Q: The site on this Xenorhabdus adhesin sets a strand, with backbone groups available for hydrogen bonding, beside a partly nonpolar helix. How does a small binder satisfy both kinds of chemistry?

The target sequence is: MKYILSLLMVGMLFFSGQSMSSTTCNSGNTPTGVVKSYGLDSSGRYTQIHFTANDGADFPQLTNKTYPINTDSGKAIDKIVMLAYISGNKITIYCQGGNQFASVKINH

The starting minibinder, 74 residues long, is: MKVTVIIAYIDGEPDSFDTNIYSLETVKKRAKKFLEEEKKRQPDGELRFEFEDENGDKYVYYLENGEIVLEKLN

In silico complex, binder last:
């Protein structure tokens, strides 16, 4: 009884993290914010970040679908967001709709 | 000319990547601002401002004696 209740509580905590942001990165928007996490998407081909804008808008799976990591452009974008994540510097992104970006500037 | 990709570098590391479309006049202003401002912030920094046009031709802007200069790479 005691261990079953504890297992259910732990399981419920894992489910509480399933709330995905419904915010989209609409074309024309240029938010500035922080990189909360950095990596690749599930395919391993595209840079994917968790980005939180200064105004509180949240983009948990913002992905560079335009330039794969094995291209010069994809490598450049990946380095910019990796550097921002490591340094804590903010970035400005240019939204392309549908949780996508391909233009980025690190702010110093 | 229409510019389709802009990449700025500081000490060989990419600083910005922009694939929006701009006029050359706009890109020249951005290049001048980047080169002048970053040189003040990092006097010993190696700065490089590259762009591509709509035909895929590659260019660089740099400062020479305080004047912005355009060079075609290919």
């Amino acid at each position: 009884m005691k261990y079953i209740l504890s297992l259910l509580m732990v399981g419920m905590l894992f489910f509480s993290g399933q709330s995905m942001s419904s915010t989209t990165c609409n074309s024309g928007n240029t938010p500035t914010g922080v990189v909360k996490s950095y990596g690749l998407d599930s395919s391993g081909r595209y840079t994917q970040i968790h980005f939180t804008a200064n105004d509180g808008a949240d983009f948990p799976q913002l992905t560079n679908k335009t330039y794969p990591i094995n291209t010069d452009s994809g490598k450049a974008i990946d380095k910019i967001v990796m550097l921002a994540y490591i340094s804590g510097n903010k970035i400005t992104i240019y939204c392309q709709g549908g949780n996508q970006f391909a233009s980025v500037k690190i702010n110093h | 000319m229409k510019v389709t990709v802009i990449i700025a570098y500081i000490d060989g590391e990419p600083d910005s990547f922009d694939t929006n479309i701009y006029s050359l006049e706009t890109v020249k202003k951005r290049a001048k601002k980047f080169l002048e401002e970053e040189k003040k912030r990092q006097p010993d920094g190696e700065l490089r401002f590259e762009f591509e046009d709509e035909n895929g031709d590659k260019y660089v802007y740099y400062l020479e004696n305080g004047e912005i200069v355009l060079e075609k790479l290919n």

A: Its second strand pairs with the target's strand, with binder D15 and F17 making backbone hydrogen bonds to target I106 and V104, while side chains reach over to the helix. Every structure and binding outcome here is computed, and none is measured.

Q: Each round mutates the parent sequence, the best design so far. What does binder F17->T do?

A: It is predicted to impair binding. F17 lies against target Y67, S73 and I77, a surface that threonine is probably too short to cover. The variant cannot be placed reliably on the target.

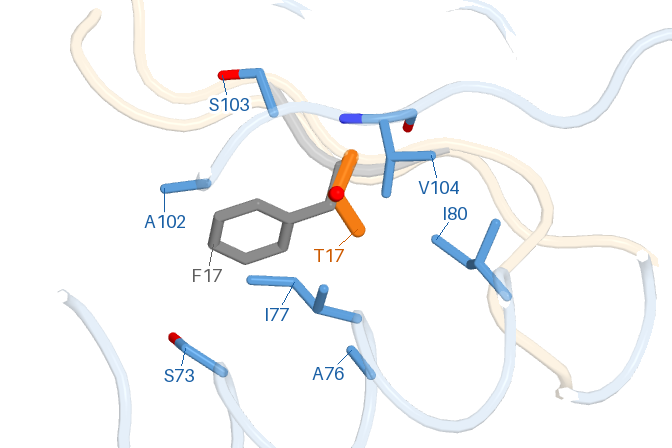
Binder F17->T is overlaid on the parent's pose, with the old side chain gray, the new one orange, and target residues including S73, I77 and V104 blue. Each close-up shows one of several predicted models, with close polar atoms joined by dashes; the description keeps to bonds found in a majority of the models.

Q: And F17->S?

A: It scores below the parent sequence. No dependable binding arrangement emerges, but a small polar side chain presumably leaves the ring's former partners uncovered.

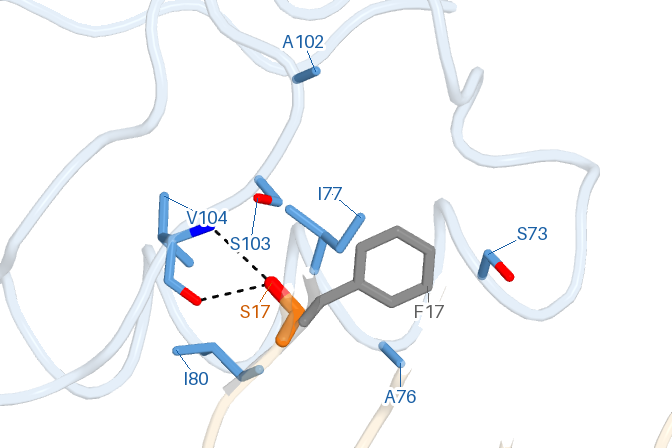
Binder F17->S is shown near target S73, A76, I77 and V104.

Q: What about a larger ring, F17->W?

A: The calculation strongly disfavors it. Tryptophan may be too bulky for the space between the target's helix and strand, though the complex is too uncertain to confirm a clash.

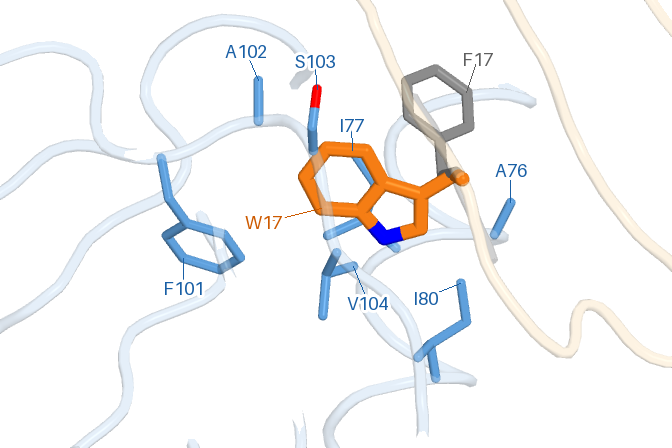
Binder F17->W is overlaid on the parent's pose beside target I77, I80 and V104.

Q: On the same binder strand, how does D15->T fare?

A: It is predicted to diminish binding. The aspartate rests against target H108 and hydrogen-bonds to it. Threonine lacks the carboxylate, which may explain the loss, but its own contacts are unresolved.

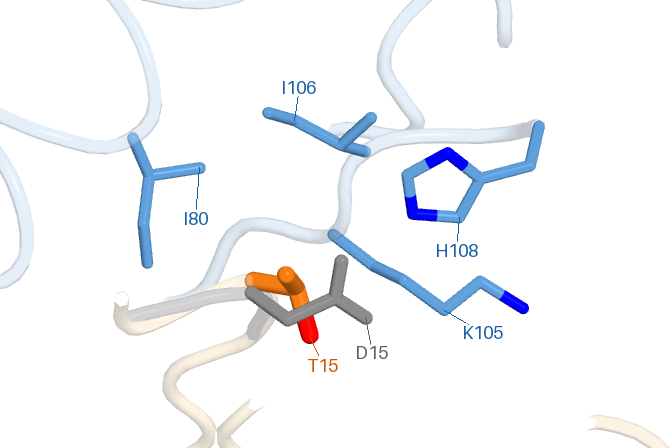
Binder D15->T appears with target K105, I106 and H108.

Q: What happens with V5->S, in the binder's first strand?

A: It scores far below the parent sequence. V5 only grazes target Y67, too little to explain why the variant has no well-defined placement. Valine suits strands and may support the binder's own fold.

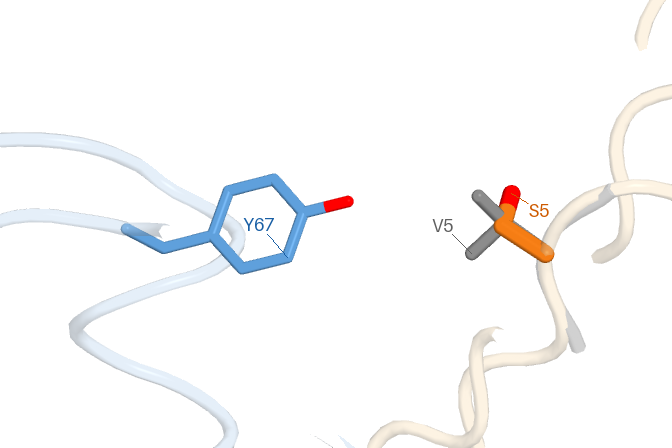
Binder V5->S is overlaid on the parent's pose near target Y67.

Q: And binder F17->A?

A: This mutation is disfavored by the calculation. The binding geometry becomes uncertain, plausibly because a methyl group cannot span target Y67, S73 and I77 as the ring does.

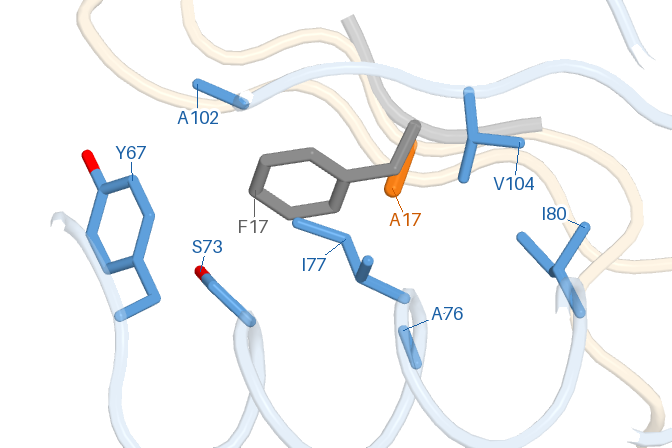
Binder F17->A is shown among target Y67, S73, I77 and V104.

Q: What does R41->H do, in the binder's helix?

A: Predicted binding is about unchanged, so the parent sequence keeps arginine. Histidine gives up the contact with target H108, while binder D15 gains a salt bridge to target K105. The two effects may cancel.

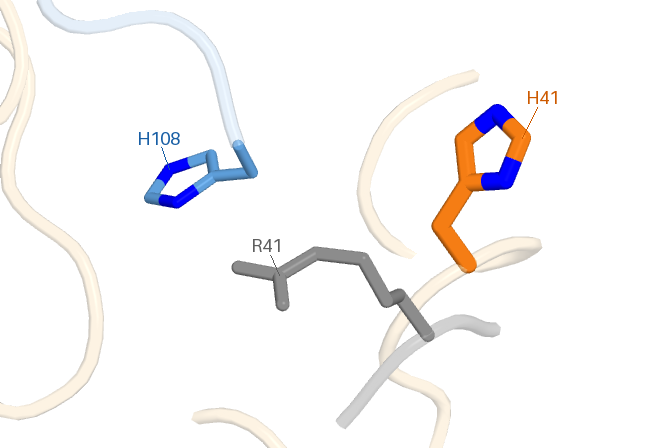
Binder R41->H appears beside target H108.

Q: How about P14->M, in the binder's second strand?

A: It is predicted to impair binding. The compact proline ring nestles against A76, K79 and I80 of the target helix. Long, flexible methionine may fit there less well, though the prediction settles on no clear arrangement.

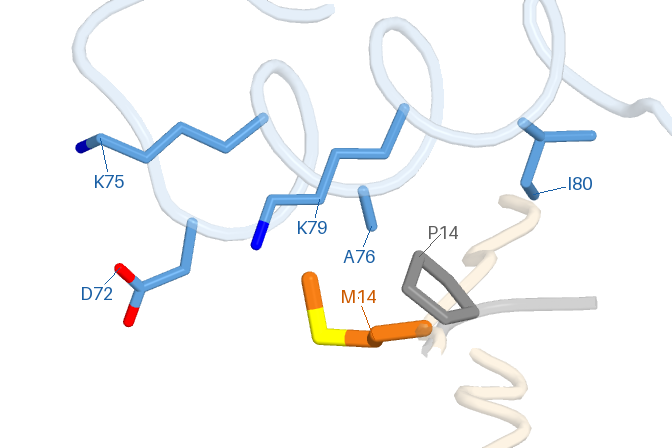
Binder P14->M is overlaid on the parent's pose by target A76, K79 and I80.

Q: What comes of binder V5->A?

A: A large loss of binding is predicted, and the complex is again poorly defined. Alanine is nonpolar, so the polarity of serine cannot be the whole story at this position. Valine's branched bulk probably matters beyond its light touch on target Y67.

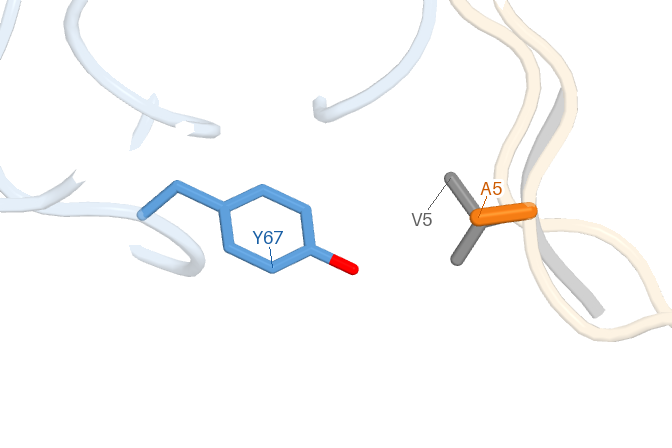
Binder V5->A is shown with target Y67.

Q: And T19->S, in the loop after the binder's second strand?

A: It is predicted to improve binding and enters the parent sequence. Threonine hydrogen-bonds to target Y67 and leans on A102. Serine instead leans on Y67 and bonds to the backbone of A102 through both its backbone and its side chain, while keeping a bond to target S103. Dropping the methyl group may let the strand pairing extend. Elsewhere, binder V5 and I7 settle against target Y67 and A76, and binder D15 forms a salt bridge with target K105.

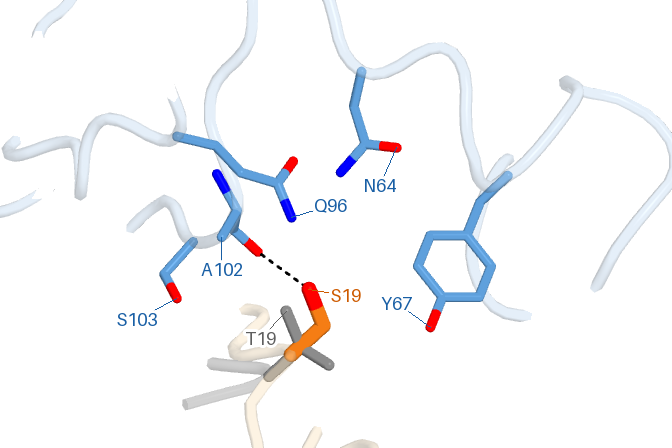
Binder T19->S appears with target Y67, A102 and S103.

Q: What does G45->A do, in another binder loop?

A: The calculation strongly favors it, and it is carried forward. Neither residue makes lasting contact with the target. Binder N20 gains a contact with target Y94, and binder D18 loses its hydrogen bond to target S103, which hardly explains so large a gain. Alanine might stiffen the loop.

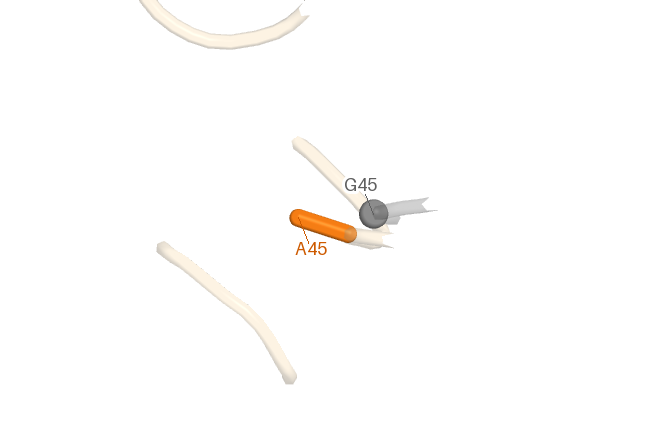
Binder G45->A is shown with no target residue near enough to draw.

Q: How does the round with binder D15->N go?

A: The variant scores below the parent sequence. Asparagine keeps the bonds to target I106 and H108 and adds one to the I106 backbone, but the neutral amide loses the salt bridge to target K105. Binder V5 and I7 also lose their packing, and binder S19 its backbone pairing with target A102. The charge seems worth more than the added hydrogen bond.

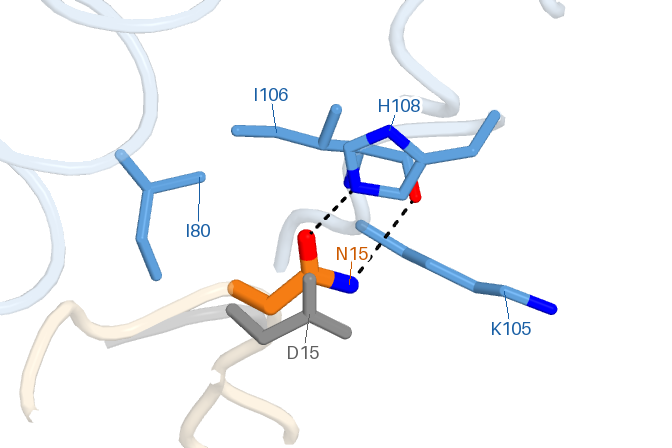
Binder D15->N is drawn with target K105, I106 and H108.

Q: What about binder F17->Q?

A: It is predicted to diminish binding sharply. Glutamine still pairs with target V104, touches the helix, and adds hydrogen bonds to target S73 and S103. However, the ring's contact with target Y67 disappears, as do the bonds from binder S19 to target A102. Polar bonds apparently cannot replace a well-fitted nonpolar ring here.

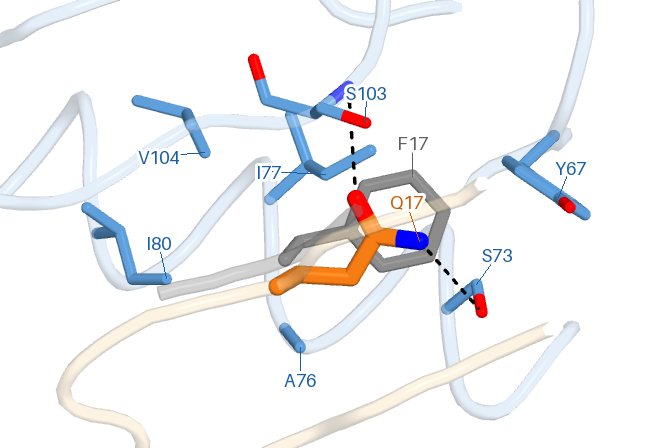
Binder F17->Q is shown among target Y67, S73, I77 and S103.

Q: And I7->V, in the binder's first strand?

A: It is disfavored by the calculation. One carbon smaller, valine no longer reaches target A76. Binder S19 gains bonds to target S103, but binder V5 and D18 lose their packing and D15 its salt bridge, suggesting that the interface shifts.

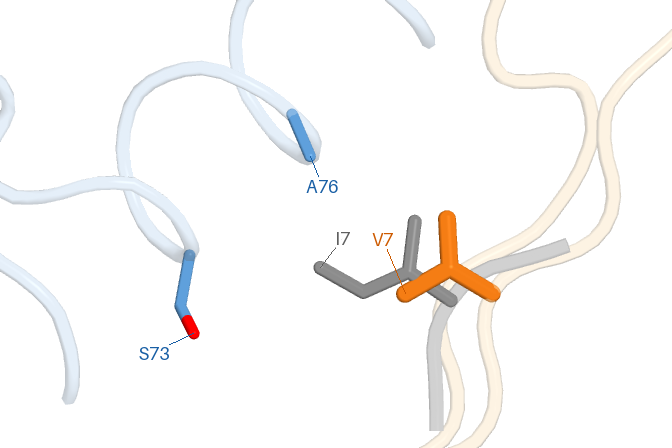
Binder I7->V appears near target S73 and A76.

Q: What happens with E13->G, in the binder's second strand?

A: It is predicted to impair binding severely. E13 merely brushes target K79 and L83, and the variant has no trustworthy placement, so contacts leave the result unexplained. Flexible glycine may loosen the pairing strand.

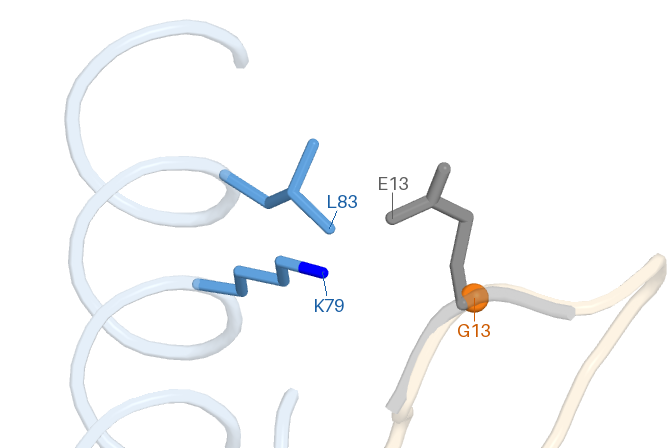
Binder E13->G is drawn with target K79 and L83.

Q: How does the binder loop mutation N20->I fare?

A: It is predicted to boost binding and joins the parent sequence. Both residues lie against target Y94, but nonpolar isoleucine probably suits the aromatic ring better. Binder D18 also regains its hydrogen bond to target S103.

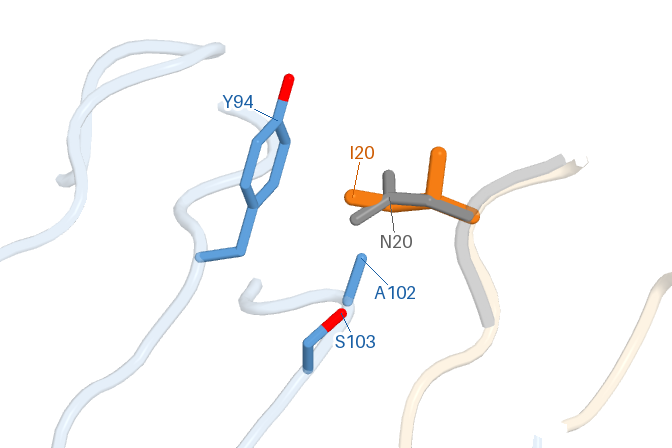
Binder N20->I appears with target Y94, A102 and S103.

Q: And binder D15->S?

A: It scores far below the parent sequence. Serine keeps the backbone pairing with target I106 but loses both the salt bridge to K105 and the hydrogen bond to H108. Asparagine retains the H108 bond, which may be why it costs less.

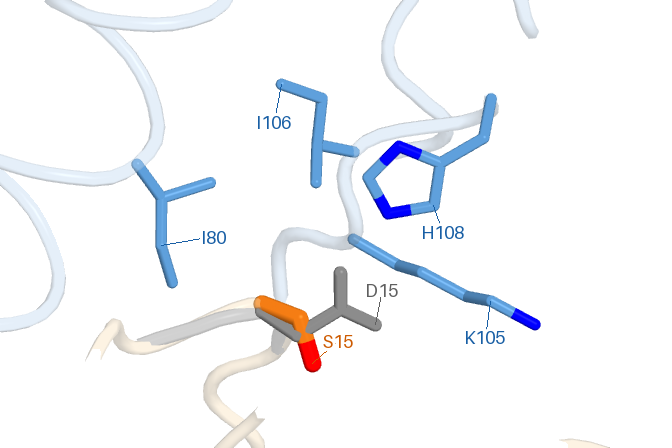
Binder D15->S is shown beside target K105, I106 and H108.

Q: Which design ranks highest overall?

A: The one carrying T19->S, G45->A and N20->I, which scores far above the start and has a confidently predicted interface.

Its sequence is: MKVTVIIAYIDGEPDSFDSIIYSLETVKKRAKKFLEEEKKRQPDAELRFEFEDENGDKYVYYLENGEIVLEKLN

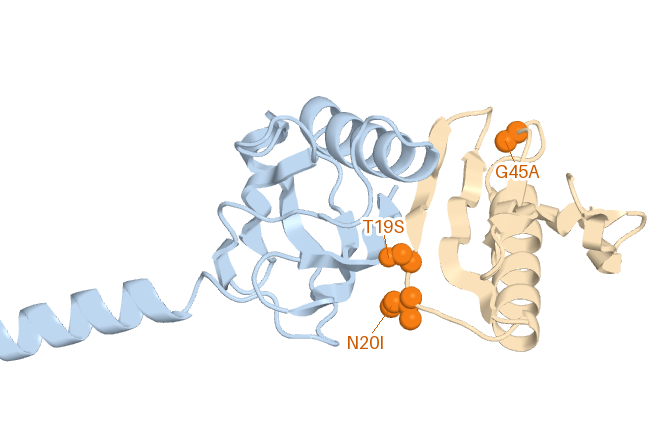
The final complex shows the target in pale blue and the binder in pale orange, with binder S19, A45 and I20 as orange spheres.

Q: So what does this target want from a binder?

A: The predictions favor a strand and adjoining loop that pair with the backbone of target A102, V104 and I106. On the binder, they favor phenylalanine at 17 against target Y67, S73 and I77, with proline at 14 and isoleucine at 7 against the target helix. Aspartate at 15 serves both target K105 and H108, a small serine at 19 bonds to target A102, and nonpolar isoleucine at 20 meets target Y94. Binder V5, E13 and A45 are preferred despite little or no target contact, perhaps because they support the fold.

The predictions disfavor smaller, polar or bulkier replacements for binder F17, loss of the charge at 15, methionine at 14, smaller side chains at 5 and 7, and glycine at 13 or 45.